Scientist: The starting design is an 80-residue minibinder against a ferritin-like diiron domain-containing protein from the Cyanobacteriota/Melainabacteria group. How does it sit?

Target: MDKTNEKLIKALNQDLEKEMAGIVRYLHHSFIVFGPNRGPLVQMFRSQANESMAHAIQLGEKITALGGHPTVKVDQVFEPGHQTVEDMLSEDLKAEKHQLELYTQQLKEFGEYNLPMKLMLEQIIVSEQTHVEEMEKYLRTSNKDLMVMDGYKRKG

Starting binder: PRLMFYAEFADEEEARRFARSRSEGFREAREAGEVEDFGPDFNASFEARRARRTGKPIVVIALGPEPATEAEIRAFLDSI

Colleague: Its first strand runs along a target loop, with binder Tyr6 making backbone hydrogen bonds to target Val72 and Val74. Its first two helices lie against the target's helices, where binder Phe18, Phe26 and Phe38 meet a hydrophobic surface that includes target Val24, Leu27 and Phe31. All structures and binding effects here are computed, and none is measured.

Scientist: The first mutant is Glu8His/Arg17Leu/Phe76Ile. In the binder, Glu8 forms a salt bridge with target Lys73, Arg17 grazes target Glu79, and Phe76 rests on target Val72. Would these replacements tighten or loosen the grip?

Colleague: Loosen it greatly, the prediction says, and no reliable pose emerges. Losing the charge opposite target Lys73 may contribute, but the three effects can't be separated.

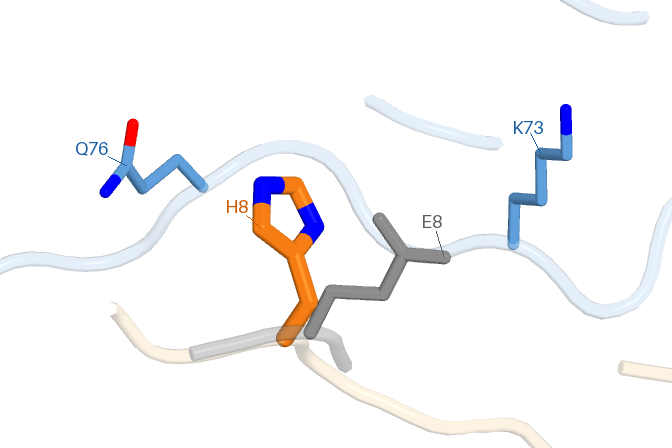
Glu8His near target Lys73 and Gln76, with the old side chain gray, the new one orange and target residues blue. Here and below, any dashes link polar atoms that lie close in one sampled model; a bond that most other predictions lack is treated as absent in the text.

Scientist: Back on the starting design, does Arg17Lys/Phe38Arg lose affinity? Besides the marginal Arg17, it replaces a second-helix ring lying against target Leu27, Phe31 and Arg46.

Colleague: Yes, much of the predicted affinity is lost, and the binder's placement becomes uncertain. I suspect Phe38Arg, which would bring a positive charge to a greasy patch beside a target arginine.

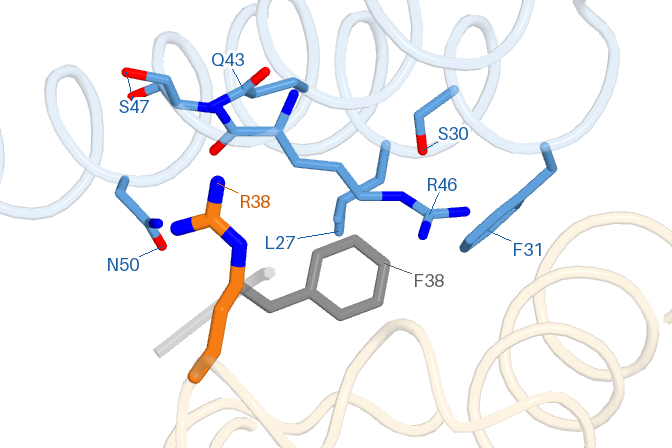
Phe38Arg near target Leu27, Phe31 and Arg46, with the mutant laid onto the earlier pose.

Scientist: Binder Arg22 hydrogen-bonds to target His28 and pairs with target Glu79, while binder Leu63, in the third strand, touches target Met53. In the model, does Arg22Pro/Leu63Ala tighten or loosen the complex?

Colleague: It loosens the modelled complex, leaving no dependable pose. Proline could disturb the first helix, and alanine may be too short to reach target Met53.

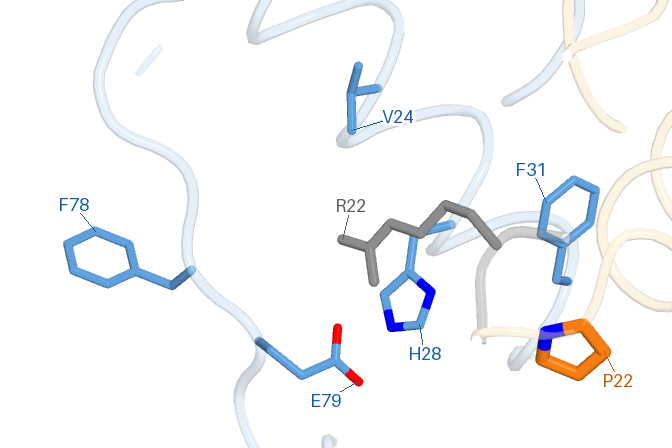
Arg22Pro near target His28 and Glu79, with the mutant laid onto the earlier pose.

Scientist: In the first helix, Ser21 hydrogen-bonds to target Glu79. In the second, Glu36 has no lasting contact. What would Ser21Asn/Glu36Ala do to the grip?

Colleague: Tighten it, by prediction, so this becomes the current lead. Asn21 keeps the bond and also lies against target Glu79, whose backbone now bonds to binder Glu14 and Arg17. The longer side chain may help seat the helix, though Ala36, still out of contact, could help by favoring helical structure.

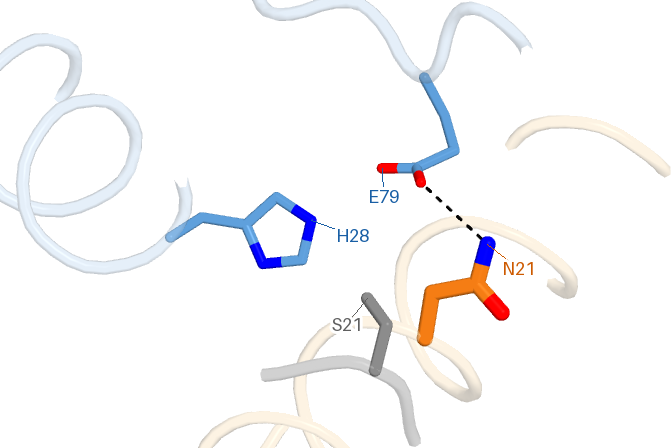
Ser21Asn beside target His28 and Glu79.

Scientist: Does Met4Glu/Glu14Asp/Arg22Ala cost the current lead affinity? Binder Met4 brushes target Val72, Glu14 holds the backbone of target Glu79, and Arg22 engages target His28, Phe78 and Glu79.

Colleague: Yes, the predicted loss is large, with no trustworthy pose. Shortening binder residues 14 and 22 may leave the first helix unsupported, and the new charge at 4 could add to the trouble.

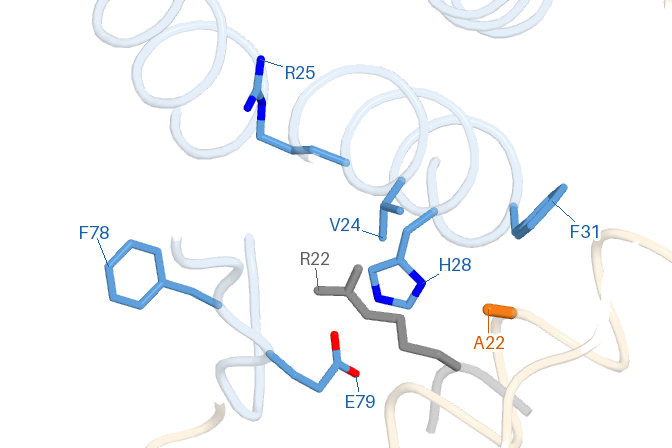
Arg22Ala near target His28, Phe78 and Glu79.

Scientist: Binder Phe18 covers target Val24, Val77 and Glu79, and binder Ala29 meets target Phe31. Does Phe18Val/Ala29Met tighten or loosen the modelled complex?

Colleague: It loosens it sharply. Met29 still meets target Phe31, but Val18 keeps only target Glu79, and binder Arg17 loses its backbone bond there. Valine is probably too small to span the two target valines.

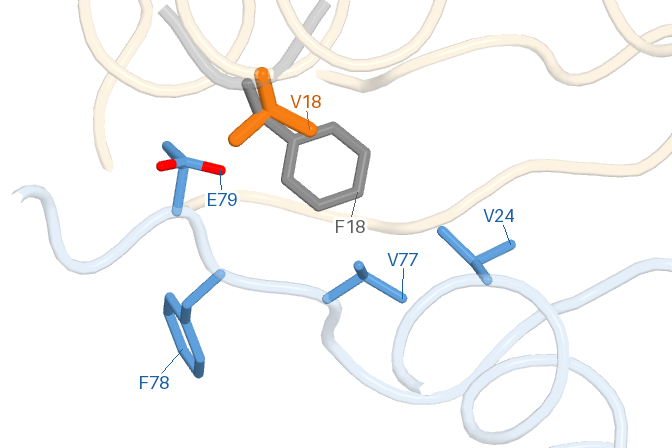
Phe18Val near target Val24, Val77 and Glu79.

Scientist: Binder Glu34 makes salt bridges with target Arg38 and Arg46. Phe42, in a binder loop, rests on target Ile23, Leu27 and Met53. Would Glu34Val/Phe42Val tighten or loosen the grip?

Colleague: Loosen it considerably, according to the model, which finds no convincing pose. Valine offers neither the acid's charge nor the ring's reach, so either replacement could be responsible.

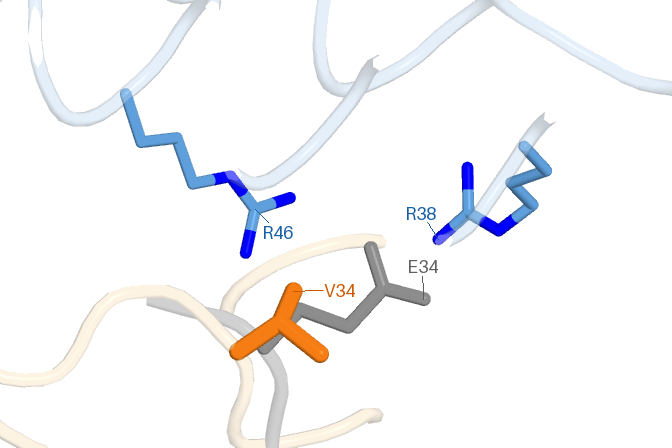
Glu34Val near target Arg38 and Arg46, with the mutant laid onto the earlier pose.

Scientist: Does Asn21Ala/Phe42Leu lose affinity? It replaces that same loop ring, along with the asparagine bonded to target Glu79.

Colleague: Yes, predicted affinity falls steeply, and the pose is again unresolved. Alanine's side chain can't hydrogen-bond, and leucine may not cover the patch as a flat ring does.

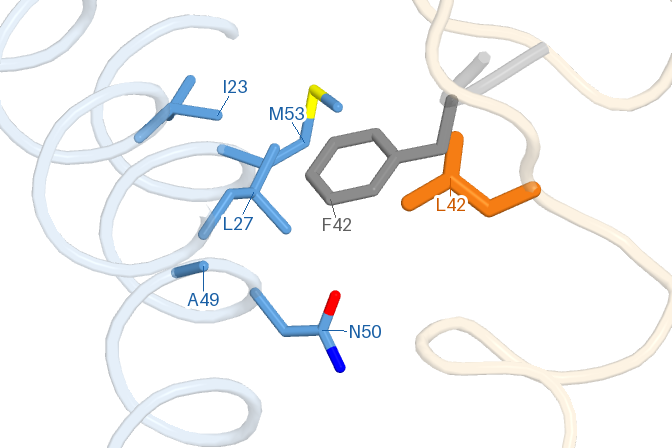
Phe42Leu near target Ile23, Leu27 and Met53.

Scientist: Next is Asn21Ala/Gly25Glu/Asp41Tyr. Binder Asn21 holds target Glu79, Gly25 skims target Phe31, and the loop residue Asp41 has no stable partner. Is the modelled complex tighter or looser?

Colleague: Looser. Glu25 bonds to target His28 and touches target Phe31, but Tyr41 finds no partner and Ala21 hardly reaches target Glu79. Binder Glu14 and Arg17 also lose their backbone bonds there, which may outweigh the new contacts.

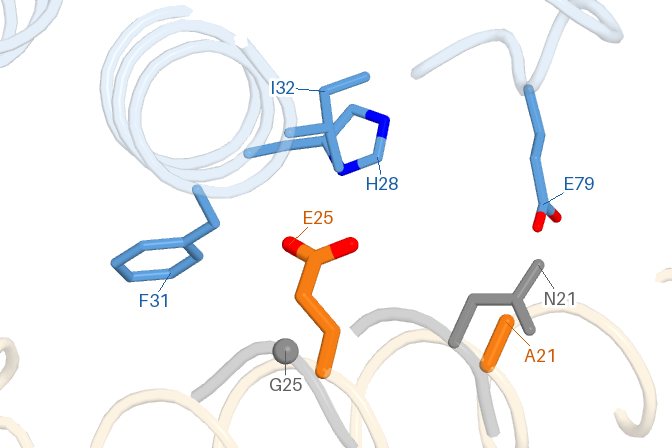
Gly25Glu and Asn21Ala near target His28, Phe31 and Glu79.

Scientist: What would Arg22Met/Glu66Ser do to the grip? Binder Arg22 touches target His28, bonds to the backbone of target Phe78 and pairs with target Glu79. Glu66, in a binder loop, has no steady contact.

Colleague: Tighten it, the prediction says, making this the current lead. Met22 settles against target Val24, Leu27, His28 and Phe31, and binder Asn21 gains a bond to target His28. Ser66 stays off the interface, so methionine is the likelier cause. The site seems to suit a long side chain without needing its charge.

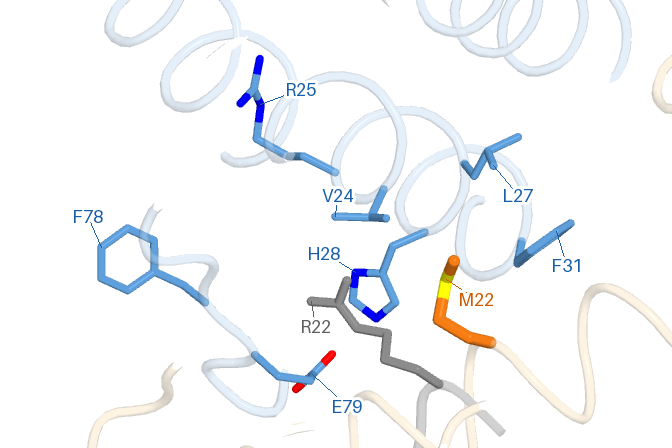
Arg22Met among target Val24, Leu27, His28 and Phe31.

Scientist: Does Phe9Tyr/Phe26Tyr/Phe76Met lose affinity? Binder Phe9 contacts target Val77, Phe26 contacts target Leu27 and Phe31, and Phe76 contacts target Val72.

Colleague: Yes, a great deal in the prediction. The binder shifts, all three new side chains make only glancing contact, and binder Glu14 leaves target Glu79. The added hydroxyls may sit badly against these nonpolar surfaces, though methionine could share the blame.

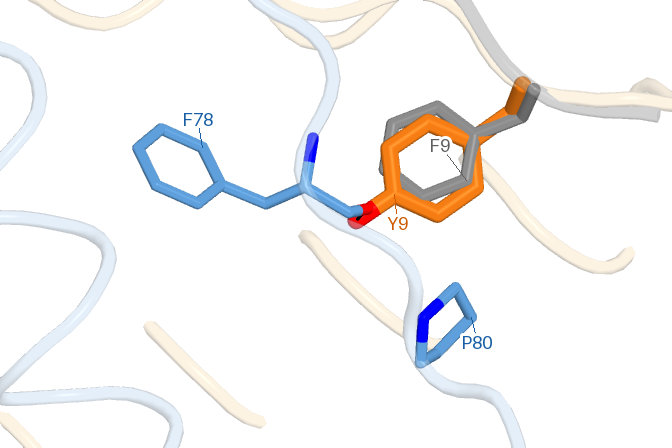
Phe9Tyr near target Phe78 and Pro80, with the old binder laid onto the new pose.

Scientist: Now Met4Val/Asn21Trp/Phe26Val. Binder Met4 grazes target Val72, Asn21 bonds to target His28 and Glu79 and touches target Ile32, and Phe26 lies on target Leu27 and Phe31. Does the modelled complex tighten or loosen?

Colleague: It tightens, and this becomes the current lead. Trp21 lies on target Pro80, Val26 keeps target Phe31, and Val4 remains marginal. The binder shifts, giving up Glu14's hold on target Glu79, while its Arg2, Leu3 and Phe5 gain target Ile57, Met20 and Val24, respectively. That wider strand packing and the ring against proline may repay the lost hydrogen bonds, but no single replacement can be credited.

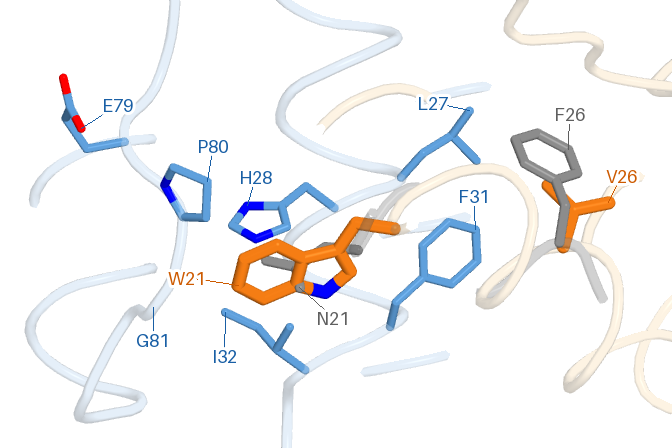
Asn21Trp and Phe26Val near target Leu27, Phe31 and Pro80.

Scientist: Binder Ala29 just reaches target Arg46, and binder Asp37 leans on it. Would Ala29Asp/Asp37Trp tighten or loosen the grip?

Colleague: Loosen it, by prediction. Asp29 gains a salt bridge with target Arg46, and Trp37 reaches target Ile23, Leu27 and Met53. But the binder moves, and its first strand loses the recently gained contacts. The local gains seem to cost more elsewhere.

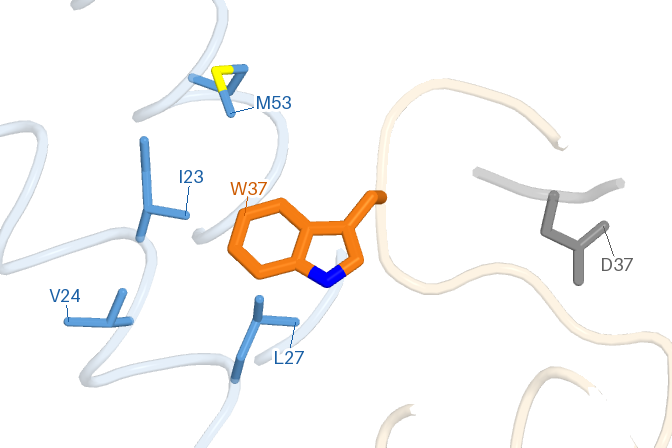
Asp37Trp near target Ile23, Leu27 and Met53, with the old binder laid onto the new pose.

Scientist: Does Gly25Asn/Phe38Leu/Pro57Tyr lose affinity? Binder Gly25 skims target Phe31, and Pro57, in the third strand, has no steady contact. Phe38 lies on target Leu27, Phe31 and Arg46, with a backbone bond to target Asn50.

Colleague: Yes, predicted affinity drops. Asn25 touches target Phe31 and Tyr57 stays out of contact. Leu38 meets target Arg46 and Asn50 but misses Leu27 and Phe31, suggesting that the ring is needed to cover that pair.

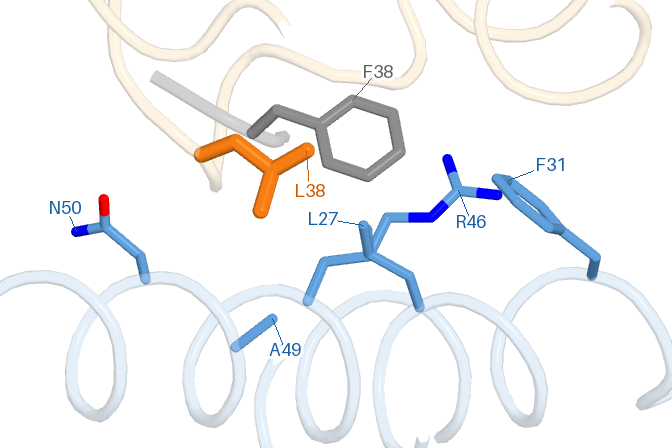
Phe38Leu near target Leu27, Phe31, Arg46 and Asn50.

Scientist: Trp21Ala/Met22Leu/Phe38Asp replaces that ring too, along with the tryptophan on target Pro80 and the methionine on target Leu27, His28, Phe31 and Phe78. Does the modelled complex tighten or loosen?

Colleague: It loosens severely, and the binder shifts. Leu22 keeps those contacts except target Phe78, but Ala21 makes only faint ones and Asp38 nothing lasting. Removing both large rings is the likely cost.

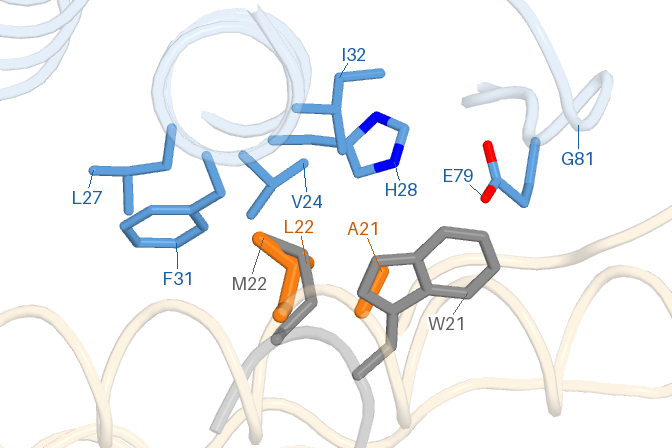
Met22Leu and Trp21Ala near target Leu27, His28, Phe31 and Glu79.

Scientist: Binder Asp41 now brushes target Met53, and binder Phe76 still rests on target Val72. What would Asp41Tyr/Phe76Val do to the grip?

Colleague: Loosen it greatly, in the model. Tyr41 spreads over target Leu27, Ala49, Asn50 and Met53, but Val76 loses target Val72, and binder Glu8 no longer packs against target Lys73. The ring at 76 may support the neighboring strand, though the tyrosine could also be unsettling the fit.

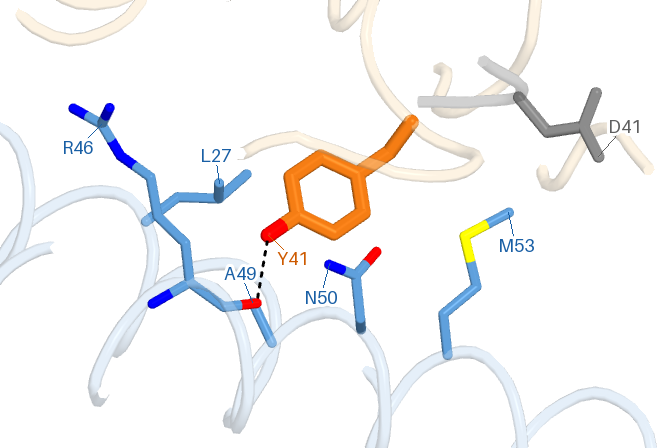
Asp41Tyr near target Leu27, Asn50 and Met53, with the old binder laid onto the new pose.

Scientist: Which design comes out best overall?

Colleague: The one carrying Met4Val/Ser21Trp/Arg22Met/Phe26Val/Glu36Ala/Glu66Ser. It is predicted to bind far better than the start, with a confidently modelled interface.

Final binder: PRLVFYAEFADEEEARRFARWMSEGVREAREAGEVADFGPDFNASFEARRARRTGKPIVVIALGPSPATEAEIRAFLDSI

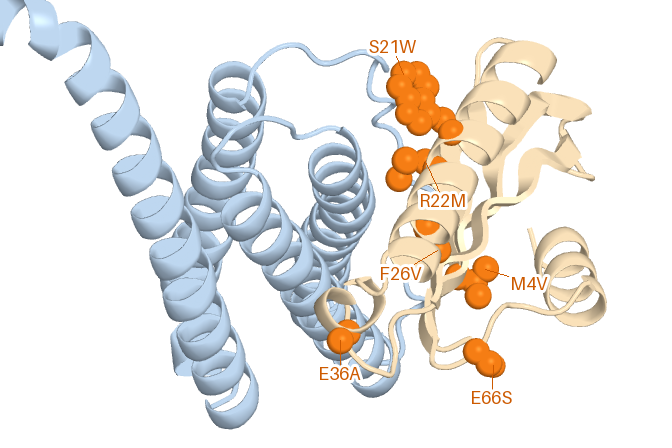
The whole final complex, with the target pale blue, the binder pale orange and side chains that differ from the start as orange spheres.

Scientist: So what does this target want from a binder?

Colleague: The predictions favor a strand paired with target Val72 and Val74 through binder Tyr6, with hydrophobic Leu3, Phe5 and Phe9 alongside. They favor keeping binder phenylalanines at 18, 38, 42 and 76, facing target Val24, Phe31, Met53 and Val72, respectively. Binder position 22 suits a long nonpolar side chain, 21 accommodates tryptophan against target Pro80, and valine suffices at 26. Binder acids at 8 and 34 complement target Lys73 and target Arg38 and Arg46.

The predictions argue against shrinking those four phenylalanines, putting charge at binder 38, placing alanine at 21 or 22, or adding bulk at 37 or 41. Since every mutant combines replacements, each of these preferences remains an inference.